Q: A lysine on one strand of the target offers a binder a positive charge, a long hydrocarbon stem and a backbone to pair with. The target is a DUF4625 domain-containing protein from Bacteroidales, and the binder is a nanobody.

Target: MLVSCDKDEKADVTKPEIKLNAPKEGAVLKIGDKHGVHFDMDLSDDVMLKSYLIEIHSNFDNHTHTKSGDGTVAFSFKKSYDVSGKKNAHIHHHDIQIPENATPGKYHLMVYCTDAAGNEQRIPERNIVLSKDAPDHDGHHHEH

Starting nanobody: EVQLVESGGGLVQAGGSLRLSCVASGIIIRKEINAWYRQPPGNERDWVATIVGDLKVYADSVKGRFTVSRDNAKNTLYLQMNSLEPEDTATYYCWDVKQRIWGQGTLVTVSS

Co-folded model of the target and the binder:
Amino acid sequence: MLVSCDKDEKADVTKPEIKLNAPKEGAVLKIGDKHGVHFDMDLSDDVMLKSYLIEIHSNFDNHTHTKSGDGTVAFSFKKSYDVSGKKNAHIHHHDIQIPENATPGKYHLMVYCTDAAGNEQRIPERNIVLSKDAPDHDGHHHEH
Amino acid sequence: EVQLVESGGGLVQAGGSLRLSCVASGIIIRKEINAWYRQPPGNERDWVATIVGDLKVYADSVKGRFTVSRDNAKNTLYLQMNSLEPEDTATYYCWDVKQRIWGQGTLVTVSS
Repeated sequence: MLVSCDKDEKADVTKPEIKLNAPKEGAVLKIGDKHGVHFDMDLSDDVMLKSYLIEIHSNFDNHTHTKSGDGTVAFSFKKSYDVSGKKNAHIHHHDIQIPENATPGKYHLMVYCTDAAGNEQRIPERNIVLSKDAPDHDGHHHEH
Repeated sequence: EVQLVESGGGLVQAGGSLRLSCVASGIIIRKEINAWYRQPPGNERDWVATIVGDLKVYADSVKGRFTVSRDNAKNTLYLQMNSLEPEDTATYYCWDVKQRIWGQGTLVTVSS
């Protein structure tokens, strides 16, 4: 029996593309910065986007000197965002707020993007560092 | 004037060790957030390690092999590199997060 060779009909099996511009790998982010975390990302799909998910959770090295019992709480964040109806999206927001009581240390930031056909892309886990001593997002050297 | 000056790079065989130094002037290193980055030949700079107070964090590719530290009396940041691999070949840079200042770099070459 002949195998079907009809290749004219293509389901969307290509995962969307994610380019996370900020935060960068190893970025040091200020705990309690009221302006929020600068988040900048480009998404694209050859057919149609649907949603993206931002997730942040602690990744404390086993030998870190910063501990939860010091009156701080390990920060976590998980939120989905709608980009349906677009082939390309430029994402820029400050929606992620790191509260004053967040435990300093190493965290993973993850991003997932789902297209309208249900294909899912993710980035490799991005390492970020939370610190009370990090410079503000709007420090004096950003005069524009 | 704030300056960071790296030293201690050189040629080393795979499996060897090397200690890099970054001497700071114009700032008090104890009060800073400092990092090591590296730039492999023909590639972008990659994050290696960060030190904030006593907190030390590492990129996954170097964890367990590299150790960042400071000597506050000498105003110097260190990177101890053990079990070196050819993939560690790069120019290594010291970075001050608050001042947004790079050092000039020191070349590390790991031969097989």

How do they meet?

A: That lysine is Lys106, numbering each chain sequentially rather than by an antibody scheme. The nanobody's CDR2 lies against it, framework Trp47 rests on target Glu25, Gly26 and Asn127, and CDR1 and CDR3 reach target Val28. Every structure and effect on binding here is a computational judgment from a prediction of the interface, not a measurement.

Q: What does I33Q in CDR1 do?

A: It is predicted to bind worse. Ile33 touches target Val28, Asp133 and Ala134. In a different pose, glutamine keeps only Val28 and hydrogen-bonds to its backbone, which apparently does not repay the lost packing.

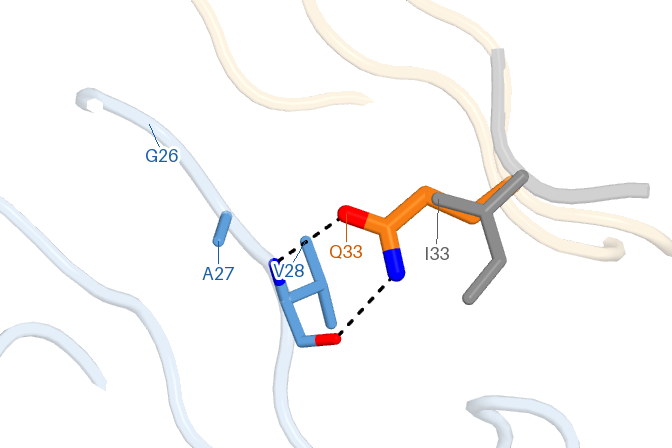
I33Q near target Gly26, Ala27 and Val28, with the old side chain overlaid in gray, the new one orange and the target blue. Throughout, dashed lines are the polar contacts of just the one model drawn; the text follows the consensus of the predictions, so the two can differ.

Q: And R100E in CDR3?

A: It comes out ahead in the prediction and becomes the working design. Arg100 leans on target His142, whereas glutamate has no lasting partner. The pose shifts: binder Tyr37 hydrogen-bonds to the target's Glu25 backbone and Trp47 reaches Lys106, though Leu55 loosens from target Gly105. Binder Lys63 also moves away from Lys106, perhaps easing repulsion, so the benefit may be indirect.

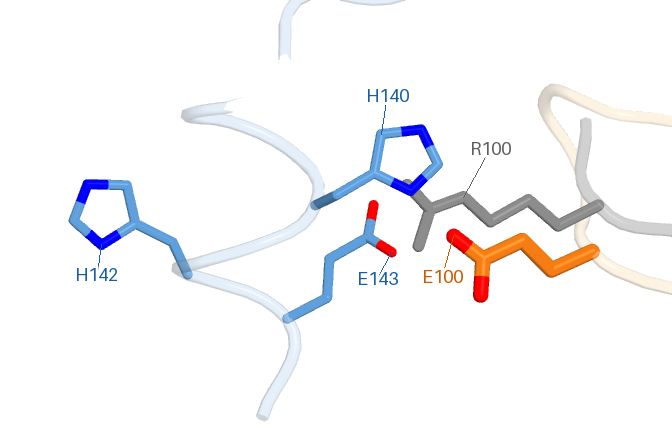
R100E with target His140, His142 and Glu143.

Q: What about V52I+Y58W in CDR2?

A: The pair ranks worse. Val52 sits against target Ser131 and Asp133, which isoleucine only grazes. Trp58 keeps tyrosine's backbone hydrogen bond to Lys106 and meets target His63, but the pose shifts and binder Tyr37 loses its bond. Either swap could be responsible.

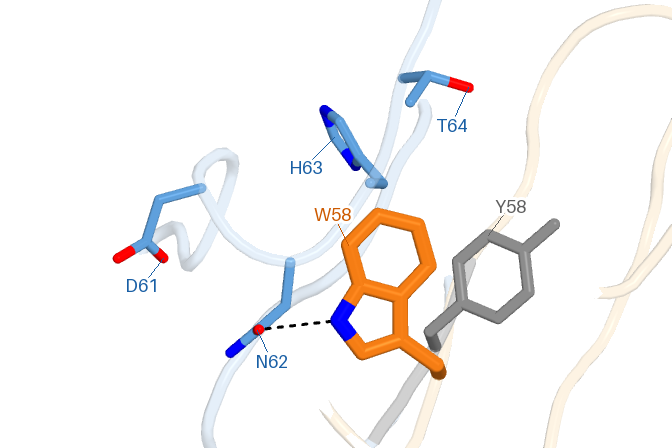
Y58W with target Asp61, Asn62, His63 and Thr64.

Q: How does V57I, also in CDR2, fare?

A: It is predicted to bind far worse. Val57 nestles against target Lys106 and Val129, and with isoleucine no reliable pose emerges. There may be no room for another carbon.

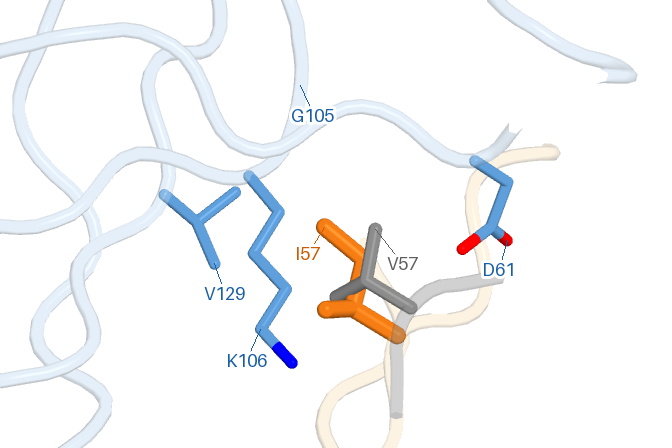
V57I with target Gly105, Lys106 and Val129.

Q: What happens with V52L?

A: It is expected to hurt greatly. Valine's fit against target Ser131 and Asp133 gives way to an uncertain placement of the whole nanobody, possibly because leucine reaches too far.

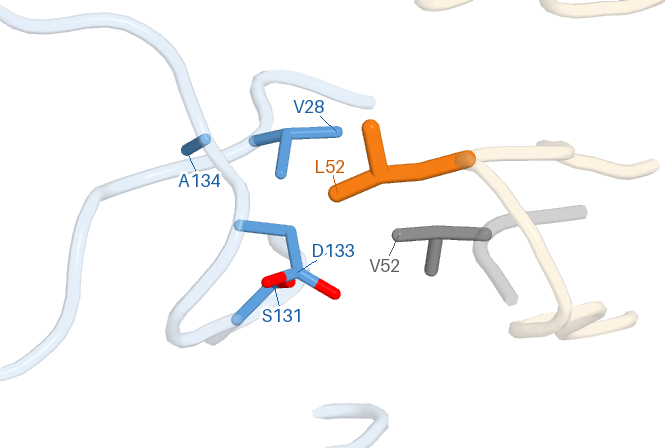
V52L with target Val28, Ser131, Asp133 and Ala134.

Q: And L55H+E100N, spanning CDR2 and CDR3?

A: This step ranks far worse. Leu55 brushes target Pro104, Gly105, Val129 and Leu130, while Glu100 has no steady partner. The variant cannot be placed with confidence. Histidine may suit that largely nonpolar patch poorly, but the two swaps cannot be separated.

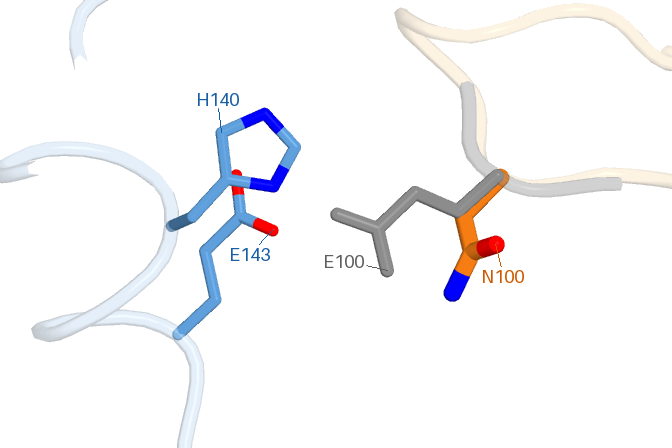
E100N overlaid on the earlier pose, with target His140 and Glu143.

Q: What does V57A do?

A: It is predicted to be harmless, ranking about level, and the working design keeps valine. Alanine only skims target Lys106 and Val129, while binder Leu55 settles onto target Gly105. Position 57 seems to tolerate lost bulk better than added bulk.

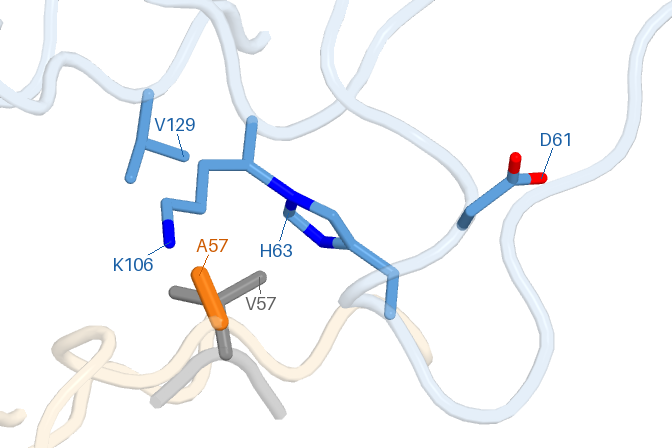
V57A with target Asp61, His63, Lys106 and Val129.

Q: How about T50L+L55D in CDR2?

A: It falls far behind in the prediction, with no dependable pose. Thr50 lightly touches target Gly26 and Val28, and Leu55 borders the nonpolar patch. Crowding at the former or a poorly solvated charge at the latter could explain it.

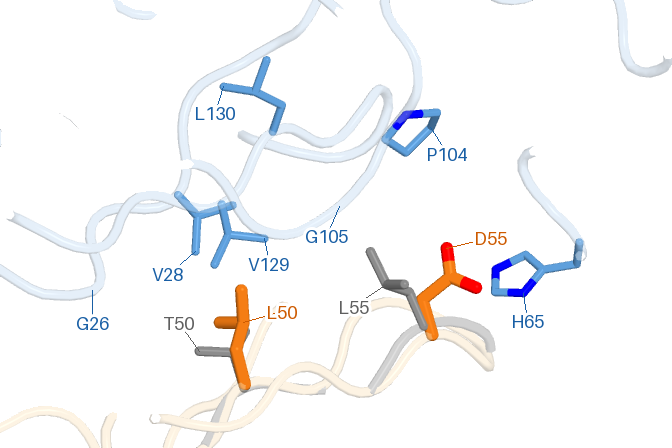
T50L+L55D overlaid on the earlier pose, with target Gly26, Val28, Pro104 and Gly105.

Q: And I29V in CDR1?

A: It is predicted to bind better and joins R100E in the working design. Neither side chain holds a steady target contact. Elsewhere, binder Leu55 gains packing against target Gly105, while Ile33 loses target Val28 and Ala134. These contacts do not clearly explain the gain.

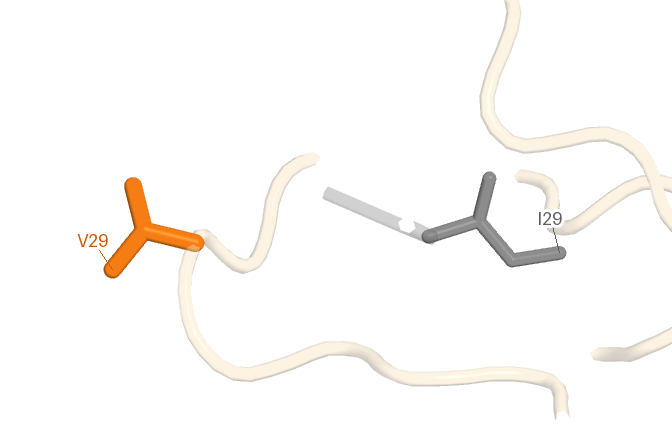
I29V with the old binder overlaid on the new pose and no target residue close enough to draw.

Q: What comes of V52S+V57F?

A: It ranks far worse, and no trustworthy pose remains. Serine offers less nonpolar surface than valine to target Ser131 and Asp133, and phenylalanine may crowd target Lys106 and Val129. Crowding would agree with V57I, though it is not isolated here.

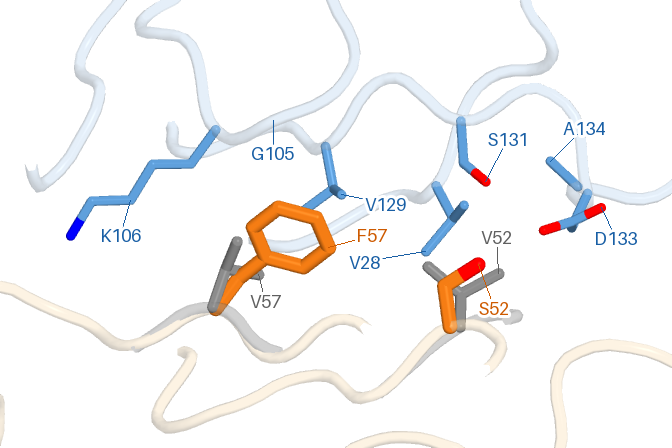
V52S+V57F overlaid on the earlier pose, with target Lys106, Val129, Ser131 and Asp133.

Q: And G53I+L55R in CDR2?

A: The pair is predicted to be very harmful. Gly53 just reaches target Asp133, and Leu55 now rests on target Pro104 and Gly105. The variant finds no convincing pose. Isoleucine might strain the turn, or arginine's charge might be unwelcome on the patch.

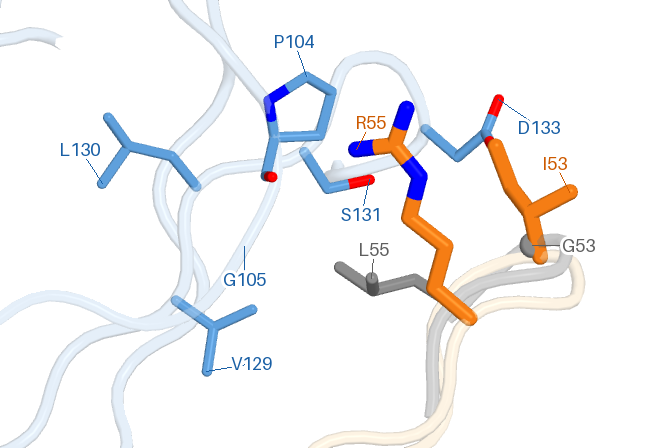
G53I+L55R overlaid on the earlier pose, with target Pro104, Gly105 and Asp133.

Q: What does V52H do?

A: Predicted binding is far worse, and the pose is unresolved. As with leucine, a larger side chain probably cannot reproduce valine's close fit against target Ser131 and Asp133.

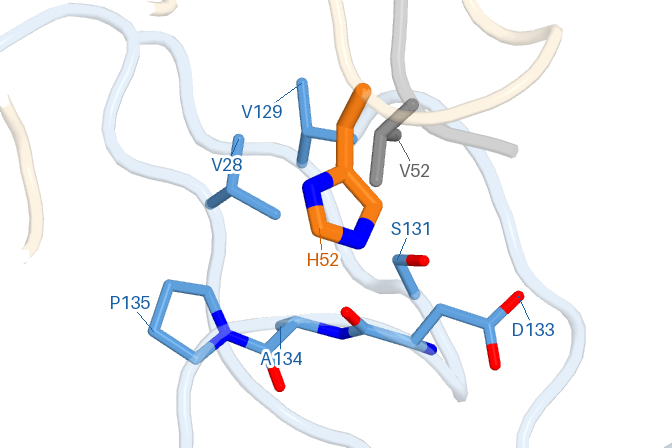
V52H with target Val28, Ser131 and Asp133.

Q: How does L55Y fare?

A: It comes out far behind in the prediction. Leucine lies on target Pro104 and Gly105, but tyrosine yields no reliable placement. This step isolates position 55 and suggests that a large ring with a polar tip fits badly.

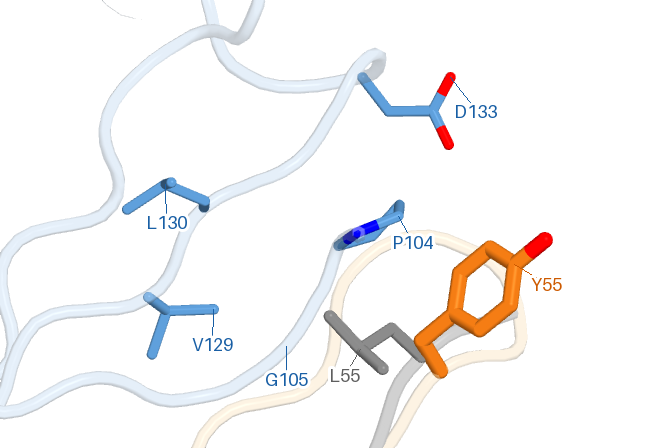
L55Y overlaid on the earlier pose, with target Pro104, Gly105 and Val129.

Q: What about Y58G+E100R?

A: It is expected to hurt. Gly58 retains the backbone bond to Lys106, and binder Asp60 gains a hydrogen bond to target Asn59. However, Glu100 in the working design now hydrogen-bonds to target His140, while arginine merely grazes target Asp138. Undoing R100E plausibly costs something, although glycine's flexibility could too.

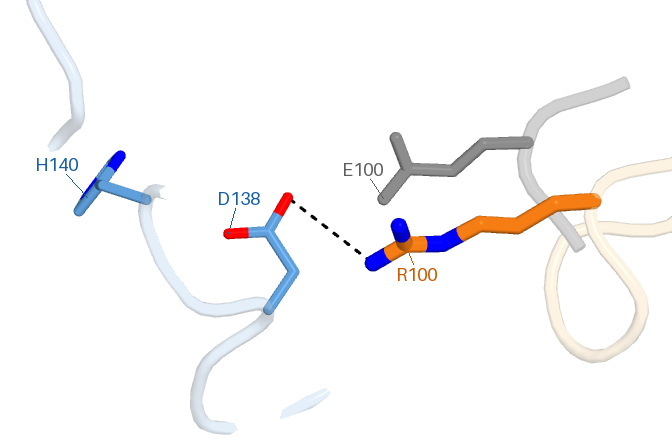
E100R with target Asp138 and His140.

Q: And L55Y+E100D?

A: It ranks far worse, with no credible pose. Aspartate keeps the charge but shortens the reach toward target His140. Tyrosine, replacing leucine against target Pro104 and Gly105, is already very harmful alone in the prediction and may be explanation enough.

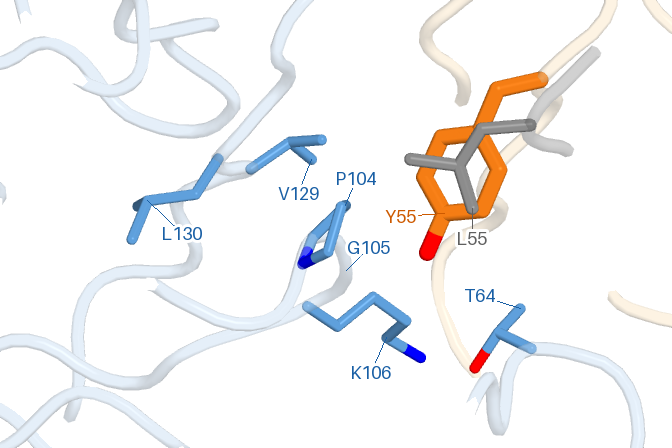
L55Y with target Thr64, Pro104, Gly105 and Lys106.

Q: What does Y58L+V97L do, across CDR2 and CDR3?

A: It is predicted to help, and both swaps enter the working design. Leu58 keeps the backbone bond to Lys106. Val97 touches only target Pro135, whereas the longer leucine also reaches target Val28. Binder Asp60 gains a hydrogen bond to target Asn59, and Lys63 forms a salt bridge with target Asp61, despite nearing the like-charged Lys106. Added nonpolar packing is a plausible cause, but neither swap can claim sole credit.

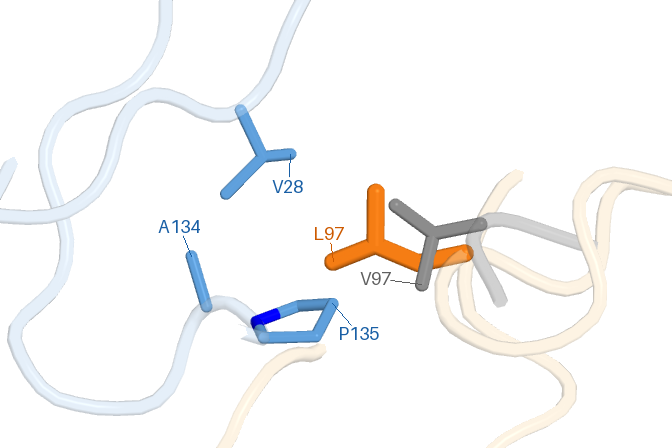
V97L with target Val28, Ala134 and Pro135.

Q: And V57T?

A: It is predicted to bind far worse, leaving the pose uncertain. Threonine has nearly valine's shape but trades a methyl for a hydroxyl, which probably sits poorly against target Val129 and the stem of Lys106.

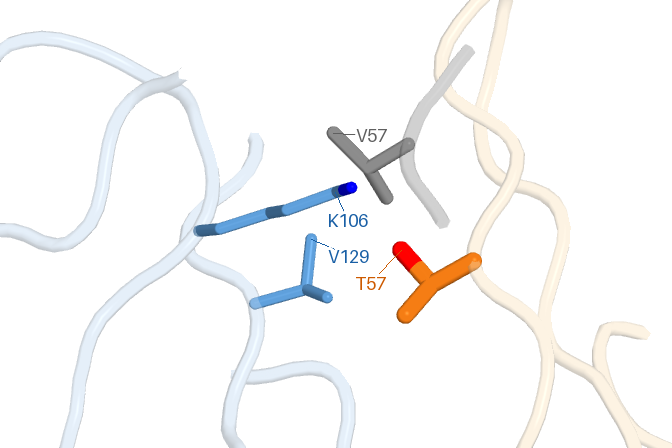
V57T with target Lys106 and Val129.

Q: Which design ranks best overall?

A: The one carrying I29V+Y58L+V97L+R100E, which has a confidently modelled interface and is predicted to bind far better than the start.

Its sequence: EVQLVESGGGLVQAGGSLRLSCVASGIIVRKEINAWYRQPPGNERDWVATIVGDLKVLADSVKGRFTVSRDNAKNTLYLQMNSLEPEDTATYYCWDLKQEIWGQGTLVTVSS

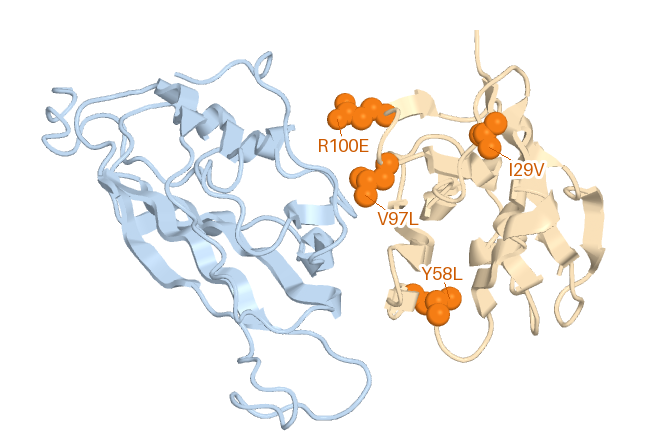
The final complex, with the target pale blue, the binder pale orange and the changed side chains as orange spheres.

Q: So what does this target want from a binder?

A: The predictions favor a closely fitted CDR2: compact Val52 against target Ser131 and Asp133, aliphatic Leu55 against Gly105, and a small nonpolar residue, valine or alanine, at 57 against Lys106 and Val129. Position 58 bonds to Lys106 through the backbone and need not be aromatic.

Around that core, binder Trp47 supplies broad aromatic packing, and Tyr37 hydrogen-bonds to the backbone of target Glu25 and Gly26. Binder Asp60 and Lys63 form salt bridges with target Lys106 and Asp61, respectively. No swap tests these framework residues. In CDR3, Leu97 spans target Val28 and Pro135, and glutamate is favored over arginine at 100. In CDR1, valine is favored at 29, for unclear reasons, and isoleucine over glutamine at 33.

Above all, the predictions argue against enlarging 52, adding bulk or polarity at 57, and placing tyrosine at 55. Histidine and charged residues at 55 also look risky, though they appear only alongside other swaps.